A phenylalanine sits in a loop of the target, just ahead of a stretch containing two prolines. That loop, a neighboring helix and a short strand form most of the site on this Mov34/MPN/PAD-1 family protein from Gammaproteobacteria, and a 63-residue minibinder lays two helices across them. All structures and outcomes here are computed, and none has been confirmed by experiment.

Target sequence: MDAITPENLKTMFEHGVRQYPQECCGMLFSNGGVHQATNIQQQLHEQNPEVYERGADMGYAFSISDIKLLANSFETPNPAVVIYHSHPDVGAYFSEEDKSKALFCGEPVYPVSYLVLDIRKGAPFGAKLFHFFDSDFHCTETFDEEGRRVNQLRTMST

Starting binder: MSDREDRIQERWRRRSRRAVRIAQELFDAIEALNPGLSEAMKVFIFQELVRAAYEAMAEEERR

Each trial makes one mutation in the template, the best design so far.

The computed result for F46K is weaker binding to the target. In the binder's second helix, F46 rests against I64 and I67 of the target's helix. The lysine instead touches the target's F104, and the binder adopts a different pose. A charged side chain probably makes a poor partner for the isoleucines.

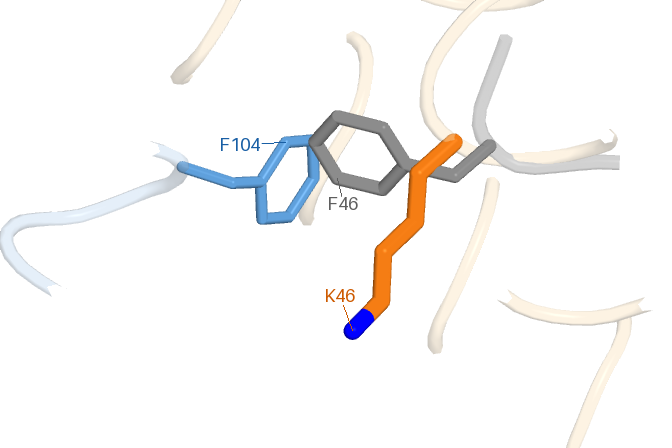
F46K near the target's F104, with the old binder laid onto the new pose, the old side chain gray, the new one orange and target residues blue. In every panel, a dashed line is a polar contact in that particular model; some don't hold up in repeat predictions, and the text doesn't count them.

The E39D variant is predicted to bind more weakly than the template. E39, also in the second helix, lies against the target's I40, S63 and I64 and hydrogen bonds to the I64 backbone. Aspartate only grazes the target's L44 and Q47. It keeps the charge but is one carbon shorter, so reach seems to matter.

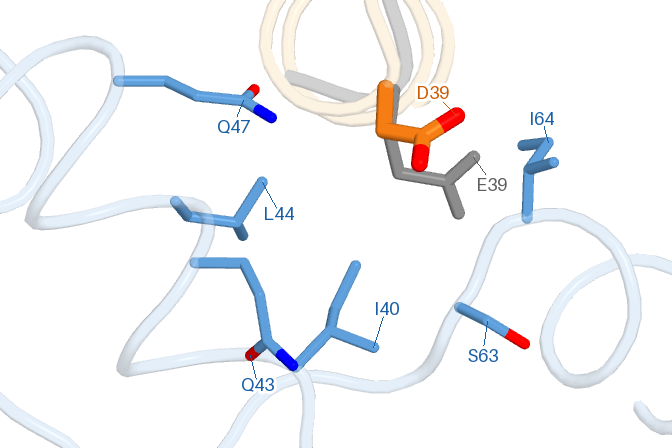
E39D with target residues I40, Q43, L44, Q47, S63 and I64.

Q9L is expected to render the binder far less potent at binding the target. From the first helix, Q9 hydrogen bonds to H131 and the backbone of F132 in the target's strand. Leucine can form neither bond and finds no lasting contact. Elsewhere, the binder's S16 loses a hydrogen bond and its V43 leaves the target's I67.

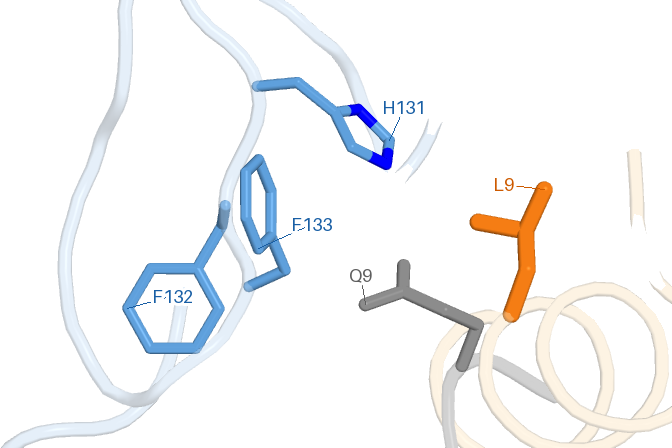
Q9L beside the target's H131, F132 and F133.

Modeled next is A58I, and it appears to enhance binding. The alanine, late in the second helix, has no steady partner, whereas isoleucine reaches the target's C105. The binder's E5, W12 and S16 also gain contacts. The larger nonpolar side chain plausibly covers loop surface that alanine cannot reach. A58I joins the template.

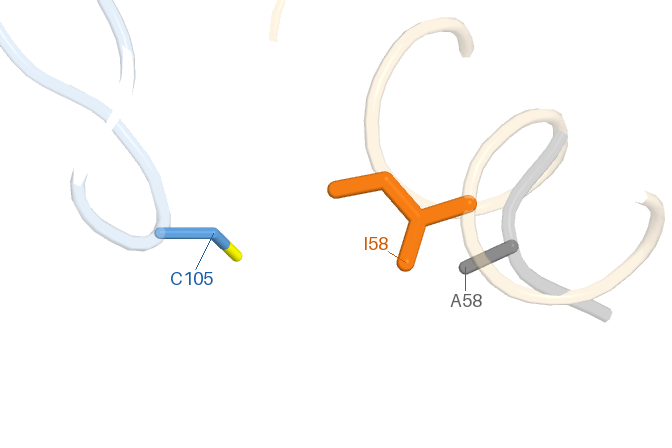
A58I with the target's C105.

For F27W, the prediction is a loss of binding relative to the template. Both rings, projecting from the first helix, lie against the target's I64 and K68, but with tryptophan the binder's V43 loses touch with I64. The extra bulk may disturb the shared packing around that isoleucine.

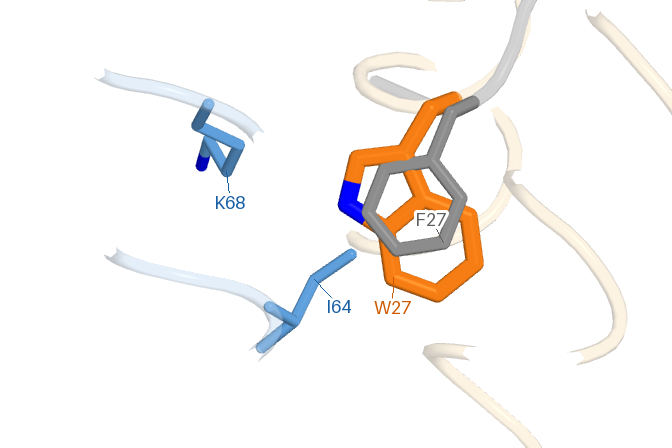
F27W alongside the target's I64 and K68.

R17Q is computed to bind far more weakly. R17, in the first helix, stretches across the target's F74 and P111, while glutamine merely brushes P111. Arginine's long chain and flat, charged tip suit an aromatic neighbor, and a new hydrogen bond from the binder's Y54 apparently cannot make up for their loss.

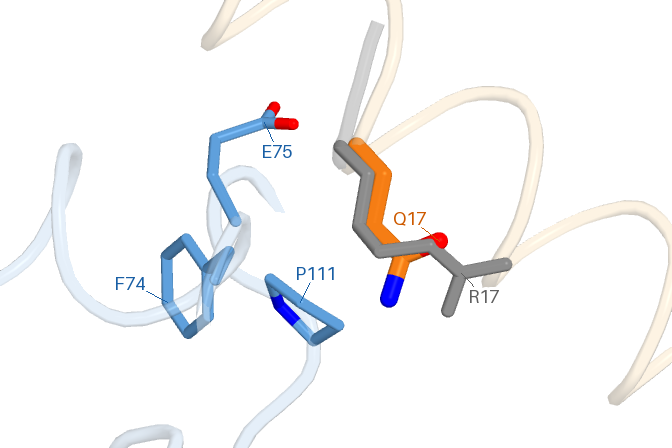
R17Q near target residues F74, E75 and P111.

The Q9I variant is predicted to show weaker binding than the template. Isoleucine does meet the target's F133, but gives up the hydrogen bonds to H131 and the F132 backbone. Together with Q9L, this suggests that nonpolar contact is no substitute for a polar group at this strand.

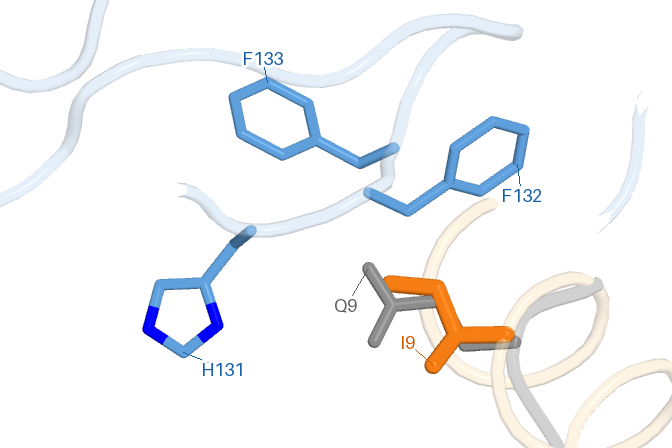
Q9I beside the target's H131, F132 and F133.

F46W is expected to leave the binder about as potent at binding as the template. Tryptophan keeps the target's I67, trades I64 for A71 and hydrogen bonds to Y110, while the binder's Q9 and V43 each lose a contact. Unlike lysine, it preserves a large ring against the target's helix, which may be what this position needs. The template keeps F46.

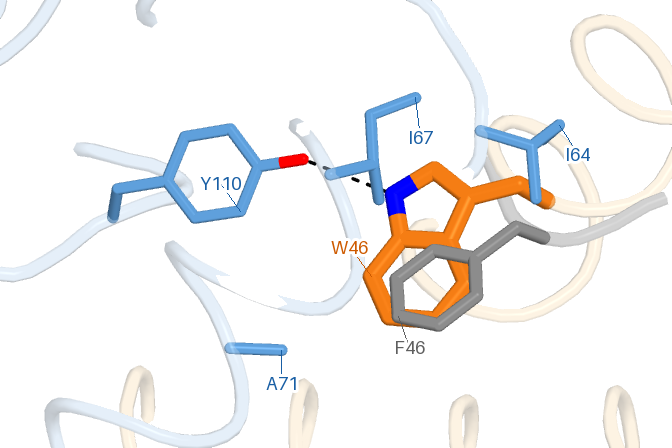
F46W among the target's I64, I67, A71 and Y110.

With D28F modeled, binding appears essentially unaffected. D28, in the first helix, forms a salt bridge with the target's K68, and phenylalanine finds no stable partner. The bridge seems dispensable, perhaps because the binder's E31 can also pair with K68. The mutation is not kept.

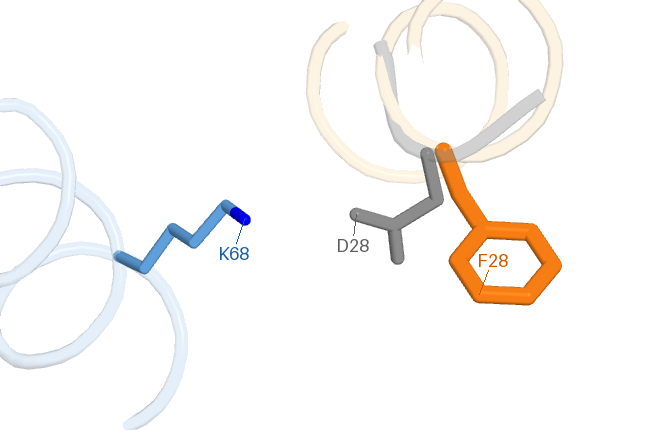
D28F near the target's K68.

Examined for binding, the R51K variant gives a predicted gain over the template. Both side chains lean from the second helix onto the target's F104, and the only other change is that the binder's E55 leaves that ring. These contacts do not explain the gain. R51K is carried forward.

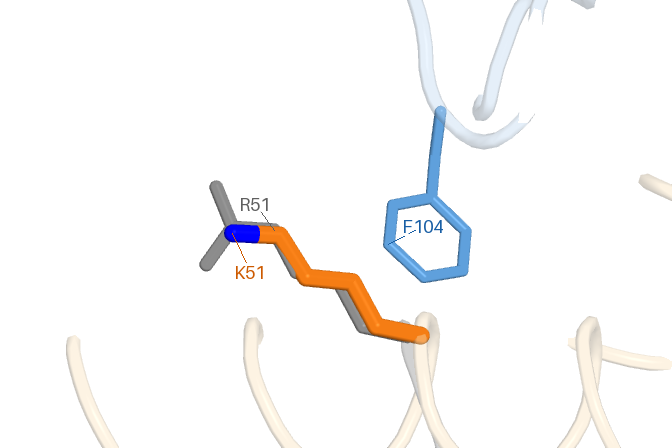
R51K against the target's F104.

For Y54L, the computed result is tighter binding. Y54, in the second helix, touches the target's F104 and E107 and hydrogen bonds to E107, while leucine retains only F104. The binder's R15 and I58 now meet E107 and its R13 bonds to the target's H131, although its E5 and W12 lose contacts. The smaller side chain may let its neighbors settle against the loop. Y54L enters the template.

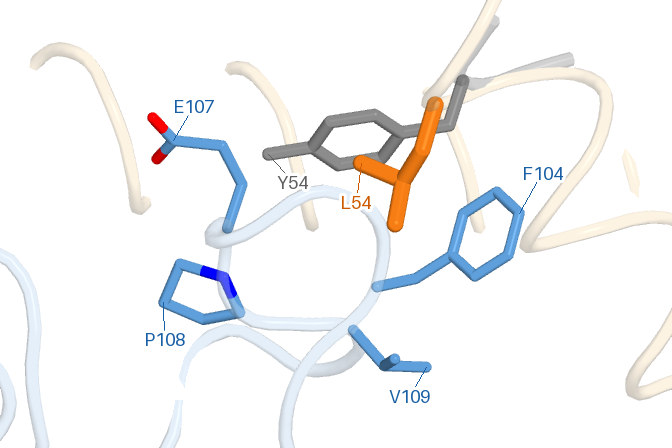
Y54L with target residues F104, E107, P108 and V109.

The I8E variant is predicted to bind on par with the template. Neither side chain at this first-helix position makes sustained contact with the target, which is probably why a new charge matters so little. The template keeps I8.

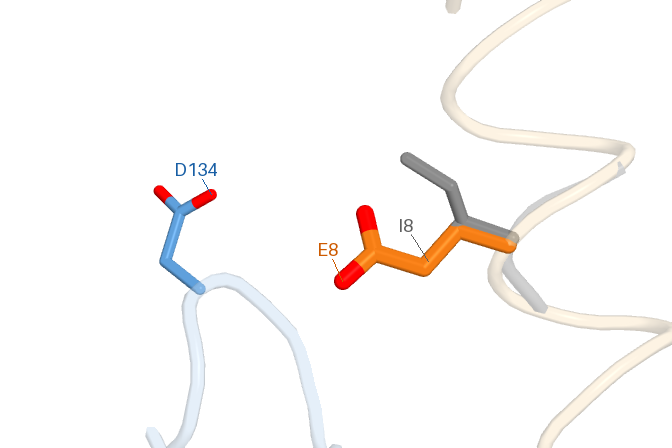
I8E and the target's D134.

R13K is expected to leave binding potency much as it is in the template. In the first helix, R13 lies on the target's P111 and hydrogen bonds to H131. Lysine keeps the proline contact without the bond, suggesting that a long, flexible, positive side chain is enough. R13 stays.

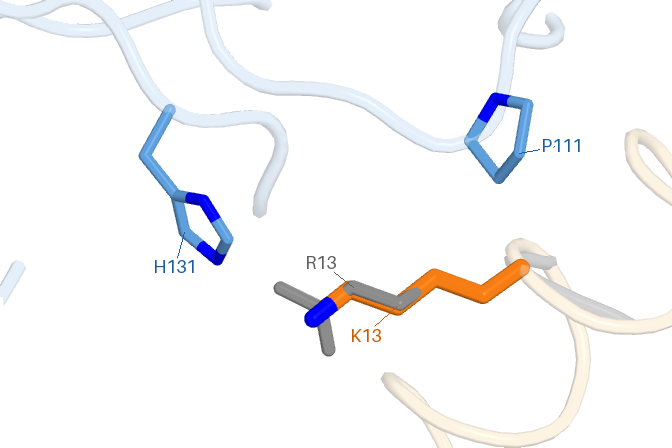
R13K near the target's P111 and H131.

The next mutation modeled is S16A, and it appears to leave binding about the same. Alanine cannot make the serine's hydrogen bond to the backbone of the target's P108, but still nestles against Y110 and P111 from the first helix. Close fit may count for more here than the hydroxyl. The template retains serine.

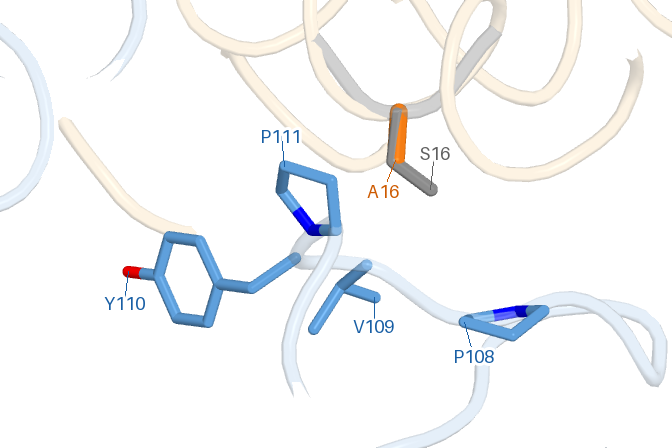
S16A with the target's P108, V109, Y110 and P111.

For V43I, predicted binding is roughly at parity with the template. Isoleucine, in the second helix, keeps the valine's contacts with the target's I64 and I67 and adds S63, but the binder's F46 loses I64. The changes may offset each other, and V43 remains.

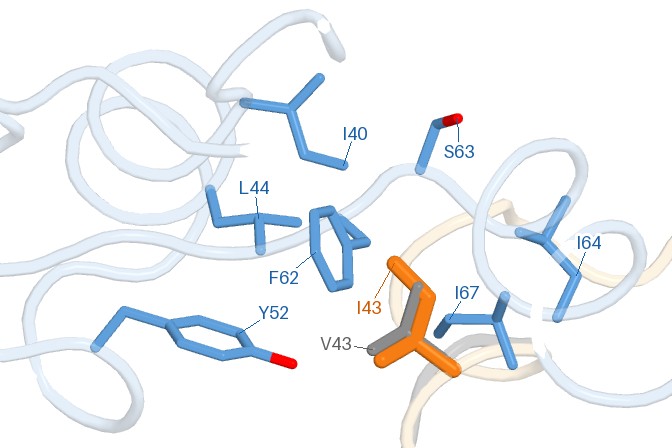
V43I among target residues I40, L44, Y52, F62, S63, I64 and I67.

The computed effect of F44E is largely unaltered binding. The binder's F44, in the second helix, only skims the target's Y52, whereas glutamate lies against it and forms a hydrogen bond. The binder's F46 again loses the target's I64. The new bond brings no evident advantage, so the mutation is set aside.

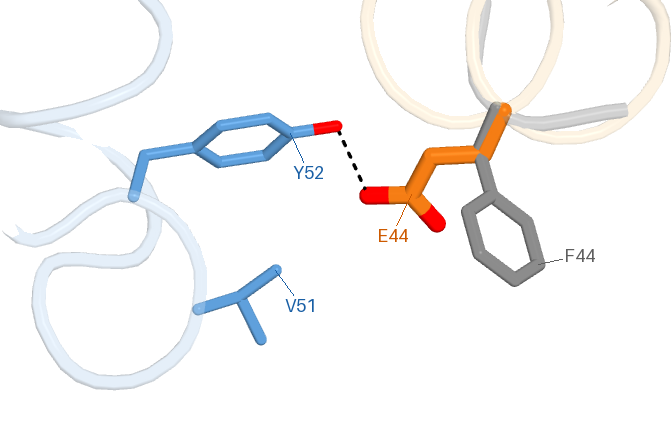
F44E beside the target's V51 and Y52.

The K51R variant is predicted to bind about as well as the template. Restored arginine touches the target's F104 just as lysine does, while the binder's E55 gains the target's C105 and its R13 loses the bond to H131. The template now carries L54, so lysine's earlier advantage may depend on its neighbors or be less firm than it looked. K51 stays.

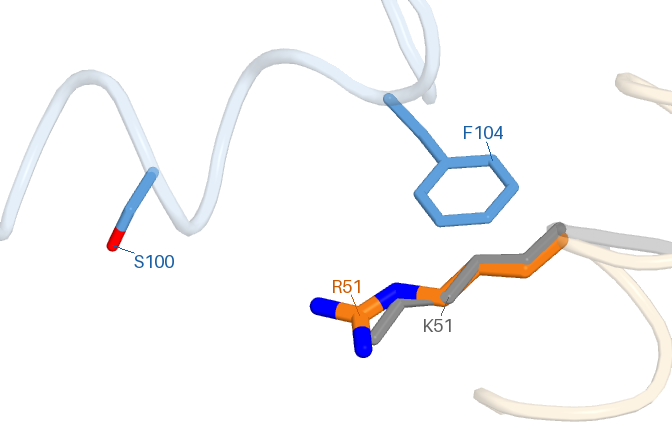
K51R with the target's S100 and F104.

R13F is expected to make the binder less potent at binding than the template. The ring touches the target's P108, P111 and V112 but cannot keep the bond to H131. The binder's W12 also loses the target's P111, and its R15 loses packing with E107. Since lysine does without that bond, the likelier cause is the rigid ring or the missing charge. The template keeps R13.

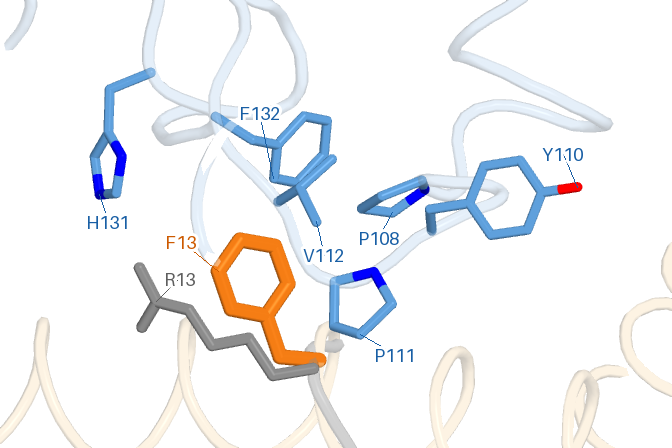
R13F among target residues P108, Y110, P111, V112, H131 and F132.

When the binder's Q47E is modeled, binding appears little changed. The glutamine, in the second helix, has no regular contact, and glutamate only grazes the target's Y52. The position seems too peripheral for the charge to matter, and the template is unchanged.

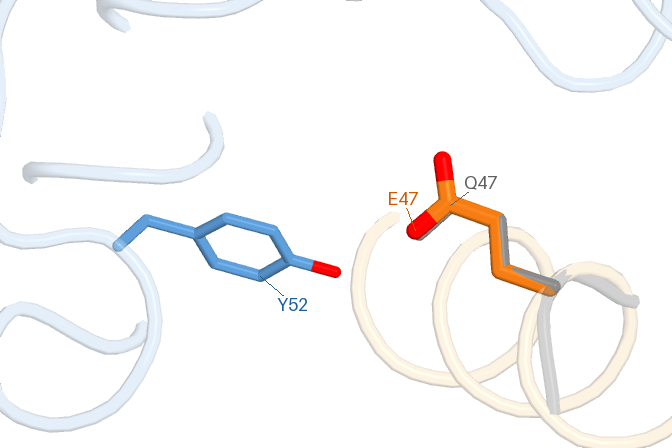
The binder's Q47E near the target's Y52.

The best design overall carries A58I, R51K and Y54L. It is predicted to bind far better than the starting binder, and its interface is modeled with confidence.

Final binder: MSDREDRIQERWRRRSRRAVRIAQELFDAIEALNPGLSEAMKVFIFQELVKAALEAMIEEERR

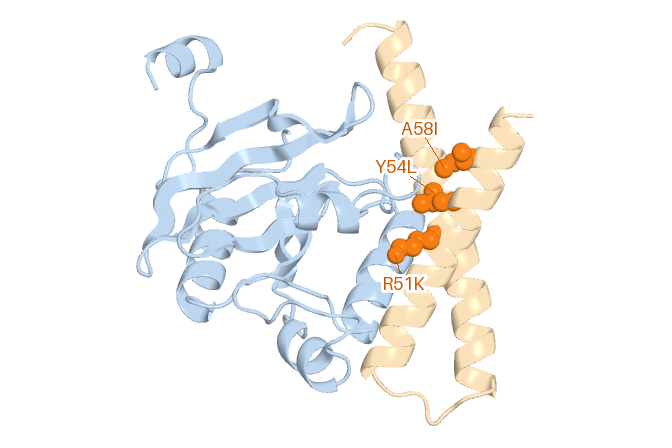
The final complex, with the target pale blue, the binder pale orange and side chains that differ from the start as orange spheres.

Against the target's helix, the predictions favor nonpolar cover for I64 and I67: phenylalanine over tryptophan at binder position 27, valine or isoleucine at 43, and an aromatic ring at 46. They also favor glutamate at binder position 39, long enough to reach the target's I64 backbone, and arginine at 17, lying across the target's F74.

At the target's strand, they favor glutamine at binder position 9, hydrogen bonding to H131 and the F132 backbone. Around the target's P111, arginine or lysine suits binder position 13, and serine or alanine suits 16. The binder's W12 and V20 also line this region, though neither is varied. Along the target's loop from F104 to E107, where all the retained mutations lie, the predictions favor leucine at binder position 54, isoleucine at 58 and, less firmly, lysine at 51.

They disfavor leucine or isoleucine at binder position 9, phenylalanine at 13, shorter side chains such as glutamine at 17 and aspartate at 39, and lysine at 46. The changes tried at binder positions 8, 28, 44 and 47 make little predicted difference, even where a salt bridge is lost or a hydrogen bond gained.